The target is a DUF3572 domain-containing protein from Jannaschia, possibly a single domain of it.

Target sequence: MKQDDAEVIALNALAWIAGADLLDTFQSSTGVDRDTIRQAAQDPELLGAVLDFVMMDDDWVQGVCRAQSLRHETFLAARAALPGGQSPHWT

Starting minibinder sequence: SKKLLRAAKKIRRKAMKEIKKVEKKLAHFPGEIGLHREVAIVKVPLDVGLAEVKRDVKKGRKKAARQAFREMVLGGAKRLKALKKVVKKLN

Folding the sequences together gives this model.
């Protein structure tokens, strides 16, 4: 999966977070402010963090995948194609 | 004001209907990654902007609410109009 394809998935996931009333939870969990979210299209590291946030809850992963007609494997491939996703030591 | 929040809800609702039509047509053009990305990009200011208008109106922040609304219009609804013209020309 190319990074451009993964960015589309993550942008749609960010919109899903806002529409699911999880935007306040996302900002509290990540510390990301409103200006940073508005620039998400220019920030692949933020888009990676969006998918990391979604993966905190299996129901959220299922919701994102259903909204985009994605298999779980495709969602995981999108995370791997974004910055920080290929490091086994994401500690 | 309640009038601004109702207008923001209406803009988001109308824009999402048009976005679904665009997504339906773009499903026939999976290779148009740039256009799929543009669709995802316009969703963000619509959903995030509505959440911000709600918060700013609740806190009595009239200038901030108007700015959030302006960004929904410019980053969302207006950008969607341009996107619809491009997608309409696809064969």
């Amino acid at each position: 999966m190319k990074q451009d394809d993964a960015e589309v998935i993550a942008l749609n996931a960010l919109a899903w977070i806002a529409g699911a009333d999880l935007l306040d939870t996302f900002q509290s969990s990540t510390g990301v402010d409103r200006d940073t979210i508005r620039q998400a299209a220019q920030d692949p590291e933020l888009l990676g963090a969006v998918l990391d946030f979604v993966m905190m809850d299996d129901d959220w992963v299922q919701g994102v995948c259903r909204a985009q007609s994605l298999r779980h494997e495709t969602f995981l491939a999108a995370r791997a194609a974004l910055p920080g996703g290929q490091s086994p030591h994401w500690t | 004001s309640k009038k601004l929040l109702r207008a923001a809800k209406k803009i988001r609702r109308k824009a999402m209907k048009e976005i679904k039509k665009v997504e339906k047509k773009l499903a026939h053009f999976p290779g148009e990654i740039g256009l799929h990305r543009e669709v995802a990009i316009v969703k963000v200011p619509l959903d995030v902007g509505l959440a911000e208008v709600k918060r700013d109106v609740k806190k009595g922040r009239k200038k901030a609410a108007r700015q959030a609304f302006r960004e929904m219009v410019l980053g969302g609804a207006k950008r969607l109009k341009a996107l619809k013209k491009v997608v309409k020309k696809l064969n």

All structures and outcomes here are computed predictions, and none has been checked by experiment.

With the starting design as the reference, the swap E71K in binder helix 3 gives a poorer predicted binder. E71 lies against the target's R38 and forms a salt bridge with it. Lysine finds a new partner in the target's D35 but stays beside R38, where the likely repulsion may outweigh that gain.

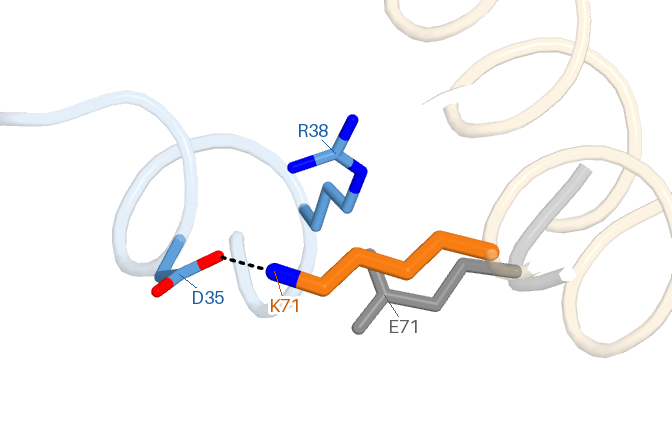
E71K near target D35 and R38, with the old side chain in gray, the new one in orange and target residues in blue. Here and below, any dashes link polar atoms that lie close in one sampled model; a bond that most other predictions lack is treated as absent in the text.

I33L, in binder helix 2, makes a poorer predicted binder. Isoleucine rests against the target's D4, whereas leucine meets its neighbor D5, and the binder's R61 ends up near the like-charged target R34. The two side chains differ only in branching, so shape may matter here.

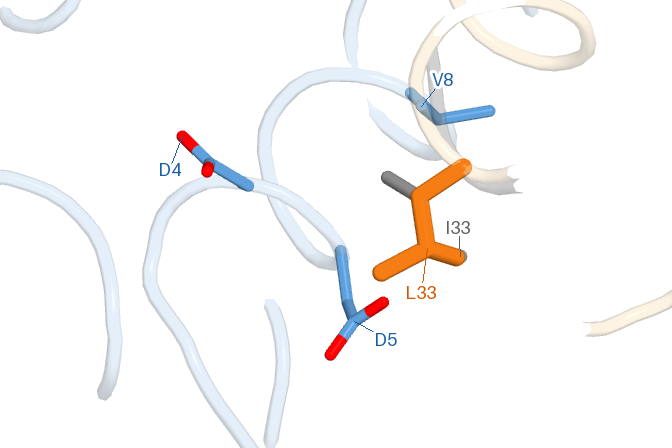
I33L beside target D4, D5 and V8.

The variant V48L is a poorer predicted binder. V48, in helix 2, fits among the target's nonpolar A18, L23 and I37. Leucine keeps only L23 of these and reaches target R38. Elsewhere, binder D47 picks up target A18, but binder R37 leaves target V8 and binder D56 loses its salt bridge to target R34. The extra carbon probably fits this patch less well.

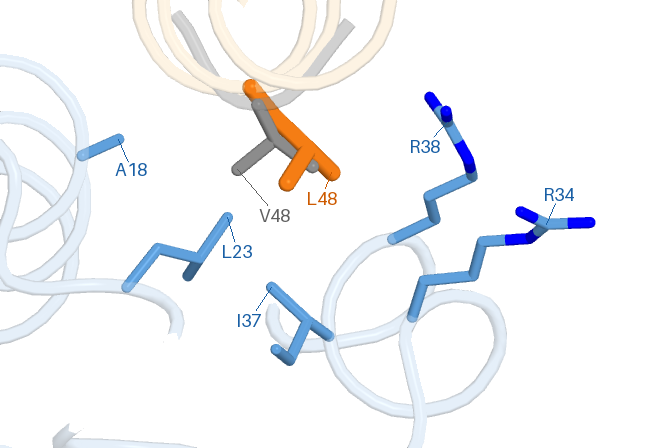
V48L among target A18, L23, R34, I37 and R38.

Shortening a helix 1 side chain with I19V yields a better predicted binder. Neither residue makes lasting contact with the target, and the one new feature, binder R61 approaching target R34, pairs like charges. The contacts do not explain the gain. I19V is carried into the reference.

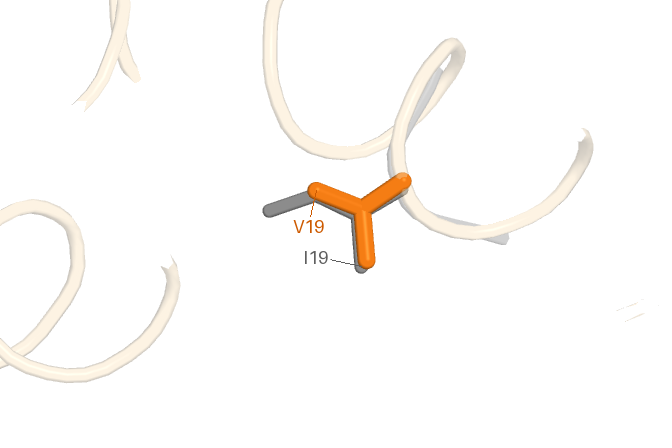
I19V, with no target residue near enough to be shown.

With E52N in helix 2, the design is a poorer predicted binder. E52 forms salt bridges with both R34 and R38 of the target, while neutral asparagine manages only a hydrogen bond and side-chain contact with R34. Binder R37 and I41 also let go of target A41, and binder V44 of target L11. The arginine pair appears to favor a negative charge.

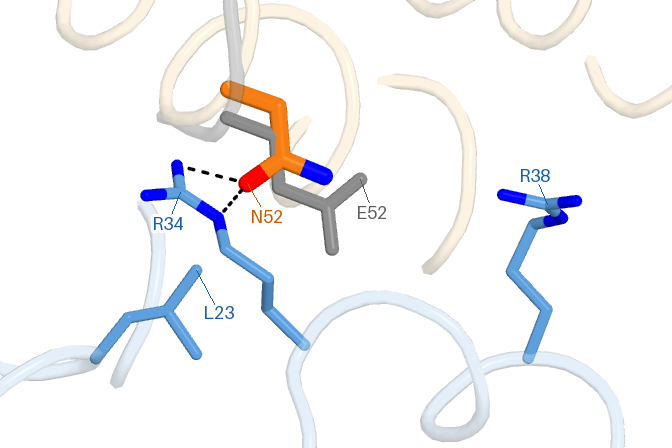
E52N with target L23, R34 and R38.

K54E, also in helix 2, produces a much poorer predicted binder. K54 only grazes the target's D21, and glutamate has no persistent contact. Repulsion from that aspartate could contribute, though so faint a contact hardly accounts for so large a drop.

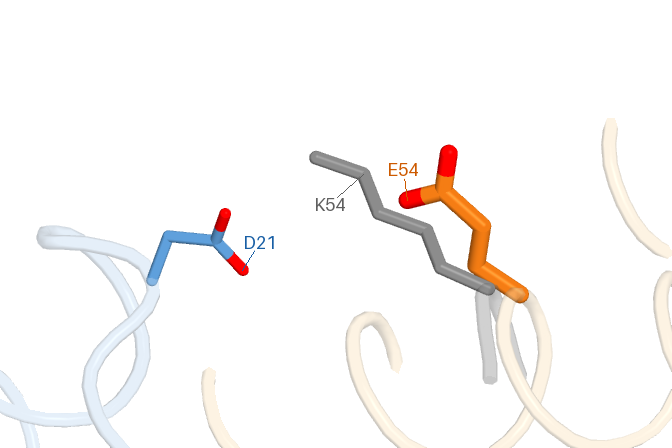
K54E next to target D21.

An aromatic ring at the same position, K54F, gives a much poorer predicted binder. Phenylalanine also stays clear of the target. Since it is uncharged, repulsion cannot explain both swaps. The lysine itself may be useful, through attraction to target D21 or by supporting its own helix, but the contacts leave this open.

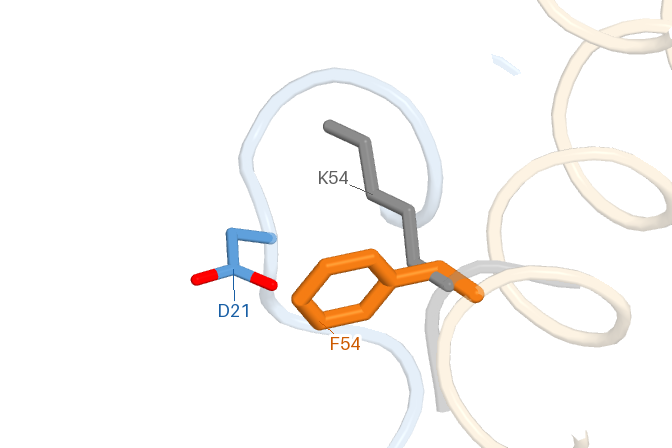
K54F next to target D21.

The charge reversal E52K makes a much poorer predicted binder. Both salt bridges to the target's arginines disappear, and lysine just brushes R34. The helix 2 contacts also shift, with gains at target L11 and losses at target A15, I37 and A41. Glutamate, asparagine and lysine rank in the order expected for negative, neutral and positive side chains facing two arginines.

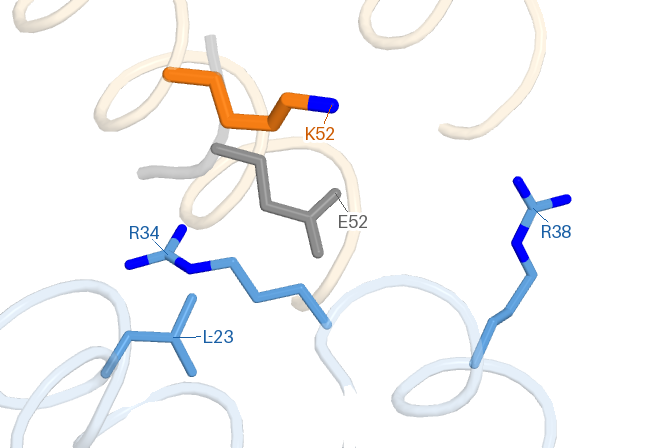
E52K with target L23, R34 and R38.

The variant R55Y, in helix 2, is a much poorer predicted binder. R55 forms a salt bridge with target D24 and a hydrogen bond with target Q27, despite lying near target R34. Tyrosine holds no contact. Binder E52 also loses its bridge to target R34, and the contacts with target L11 and A18 made by binder V44 and V48 vanish. The bulky ring may unsettle the helix's seating.

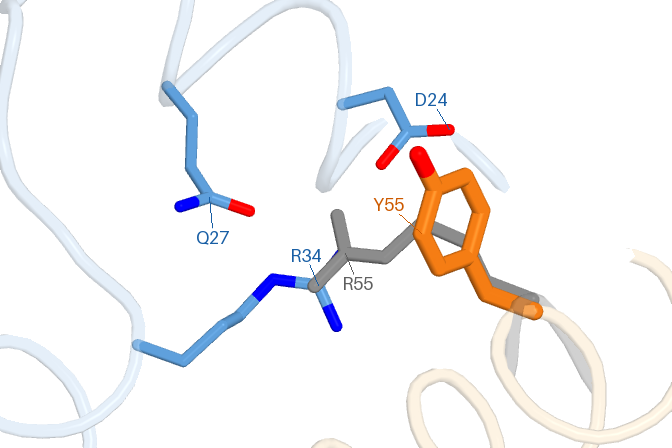
R55Y facing target D24, Q27 and R34.

I41L, in helix 2, results in a better predicted binder. Isoleucine touches the target's A41, whereas leucine turns to the larger hydrophobic side chain of target L11, which binder R37 now meets too. In helix 3, binder A64 gains a backbone hydrogen bond to target R34, and binder E71 regains its bridge to target R38. A snugger fit across both helices is a plausible cause. The reference now carries I19V and I41L.

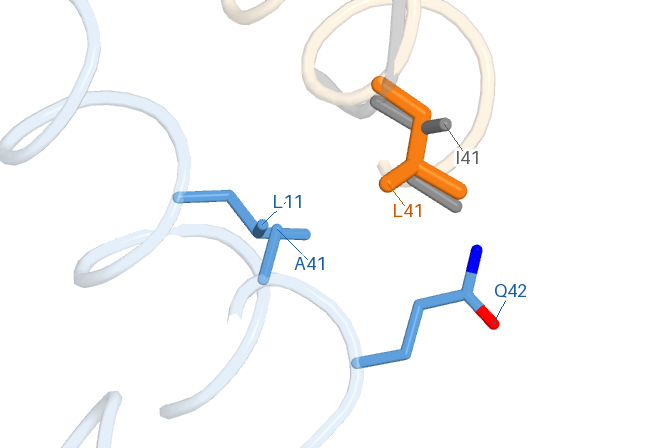
I41L with target L11, A41 and Q42.

Swapping in an acid with A51E leaves a much poorer predicted binder. A51, in helix 2, lightly touches the target's A18 and L23. Glutamate brings a negative charge near target D21, and binder V44, D47 and V48 lose their respective contacts with target L11, A15 and A18. Both size and charge could be responsible.

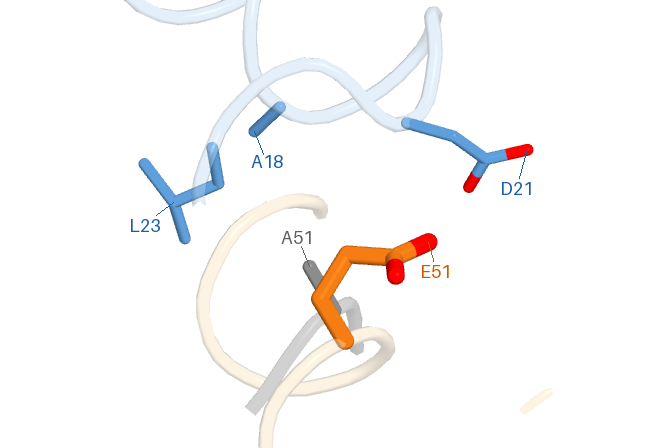
A51E near target A18, D21 and L23.

The neutral swap A51N gives a much poorer predicted binder. Asparagine lies against target L23 and hydrogen-bonds to target R34, more than alanine does, yet the same neighboring contacts disappear as with glutamate. This suggests that a larger polar residue pries the helices apart whatever its charge, at a cost that a new hydrogen bond cannot repay.

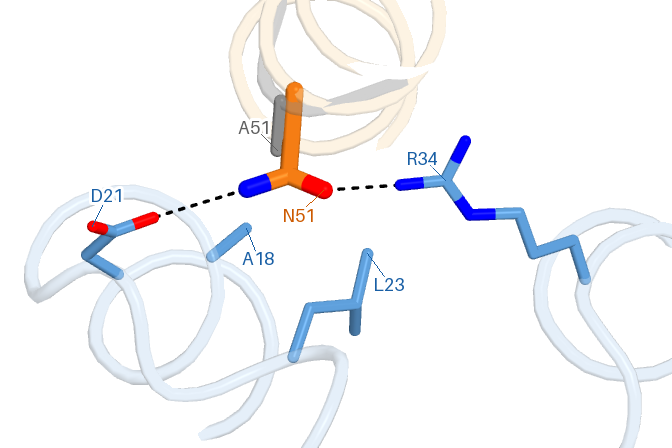
A51N near target A18, D21, L23 and R34.

R55I is about as good a predicted binder as the reference. Isoleucine touches target D24 but gives up arginine's salt bridge and hydrogen bond, along with the like-charge encounter with target R34. Binder A51 settles against target A18 and L23, and binder K54 bridges to target D21, while binder A64 loses its hydrogen bond. These changes may cancel, so arginine's loss alone is unlikely to explain the tyrosine result. The reference keeps R55.

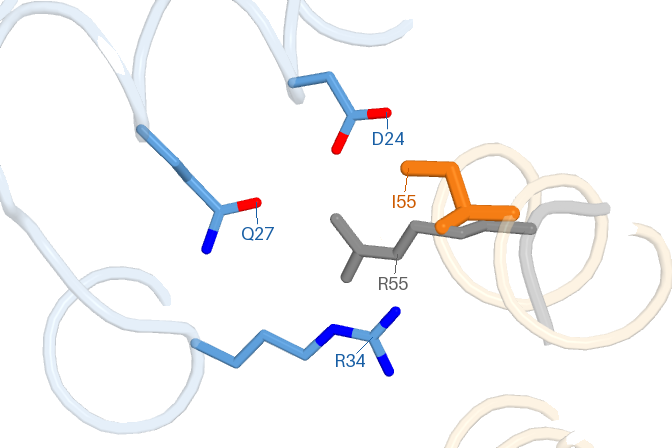
R55I facing target D24, Q27 and R34.

Replacing a helix 2 proline, P45Y, creates a better predicted binder. Proline has no regular target contact, while tyrosine lies against target R38, and aromatic rings pair well with arginine. Binder H36 gains target V8 and binder V44 gains target A15, although binder L41 leaves target L11 and binder E71 loses its salt bridge. The benefit could come from the ring, from restoring a helical backbone hydrogen bond, or both. P45Y joins the reference.

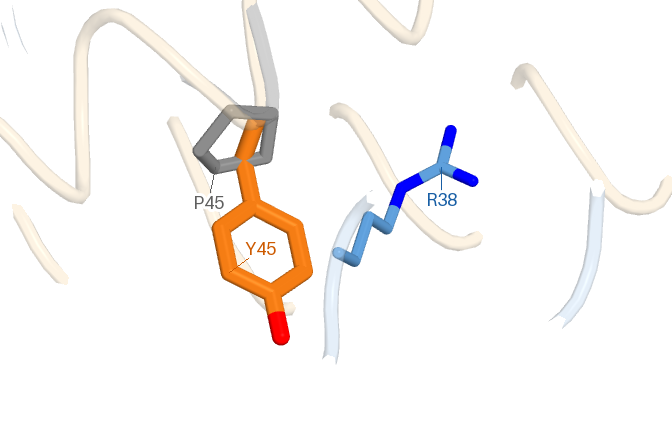
P45Y beside target R38.

With A40Y, the variant is a much poorer predicted binder. A40, in helix 2, sits directly against the target's L11. With tyrosine there, the binder cannot be placed reliably on the target, so no new contacts can be read. A ring probably does not fit where a methyl group already fills the gap.

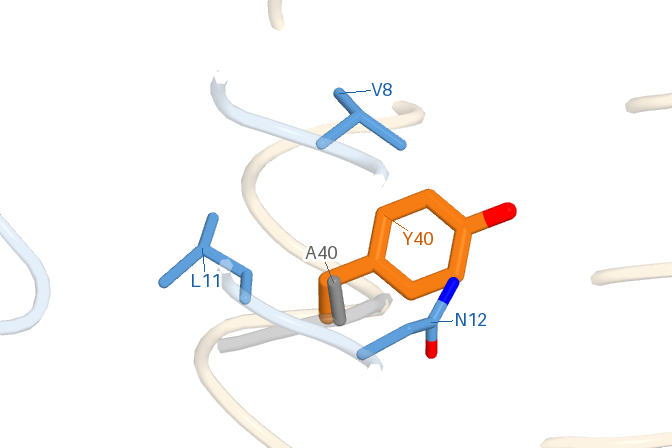
A40Y with target V8, L11 and N12.

The reversion V19I is neither a better nor a poorer predicted binder to any clear degree. Again, neither residue stays in touch with the target. The earlier gain from valine may therefore depend on the surrounding sequence or reflect variation between predictions. V19 remains in the reference.

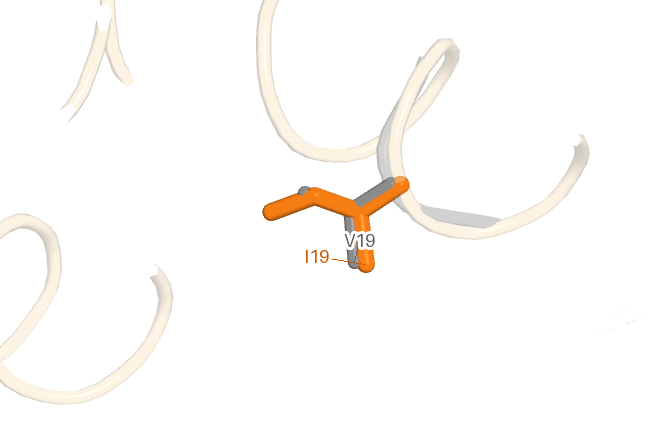
V19I, with no target residue near enough to be shown.

R37K, in helix 2, leaves the design a comparable predicted binder. Arginine forms a salt bridge with target E7, touches target L11 and hydrogen-bonds to the backbone of target A41. Lysine keeps E7 and trades the other two for a salt bridge to target D4 and contact with target V8. Either long, positive side chain seems to suit this acidic patch, and the reference retains R37.

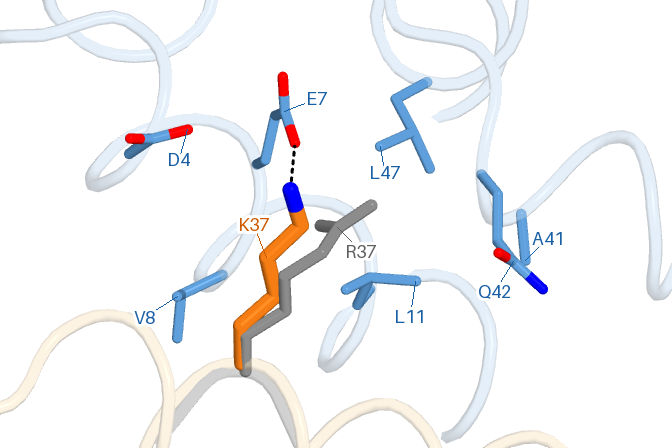
R37K among target D4, E7, V8, L11, A41, Q42 and L47.

The best design overall combines I19V, I41L and P45Y, and it is a much better predicted binder than the starting design.

Final sequence: SKKLLRAAKKIRRKAMKEVKKVEKKLAHFPGEIGLHREVALVKVYLDVGLAEVKRDVKKGRKKAARQAFREMVLGGAKRLKALKKVVKKLN

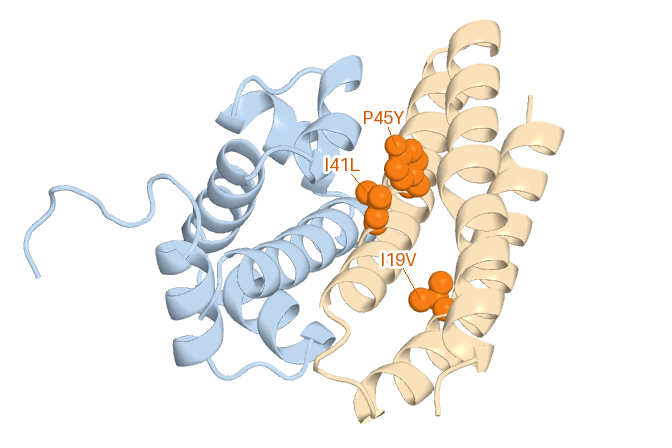
The final complex, with the target in pale blue, the binder in pale orange and the side chains that differ from the start as orange spheres.

The predictions favor a binder whose helix 2 lies close against the target's nonpolar L11, L14, A15, A18, L23 and I37. On the binder, this means small residues at A40 and A51, and valine over leucine at 48, with the untested V44 covering target L11, L14 and A15. Isoleucine is preferred to leucine at binder position 33, leucine to isoleucine at 41, and tyrosine to proline at 45, opposite target R38.

Around this center, the predictions favor complementary charges. The target's R34 and R38 are best met by binder acids, above all E52, with E71 preferred to lysine and D56 adding a salt bridge. The target's E7 accepts arginine or lysine at binder position 37. Binder K54, near target D21, is worth keeping despite its faint contact, and position 55 takes arginine or isoleucine. The swaps to avoid are tyrosine at 40 or 55, larger polar residues at 51, glutamate or phenylalanine at 54, and any loss or reversal of the negative charge at 52.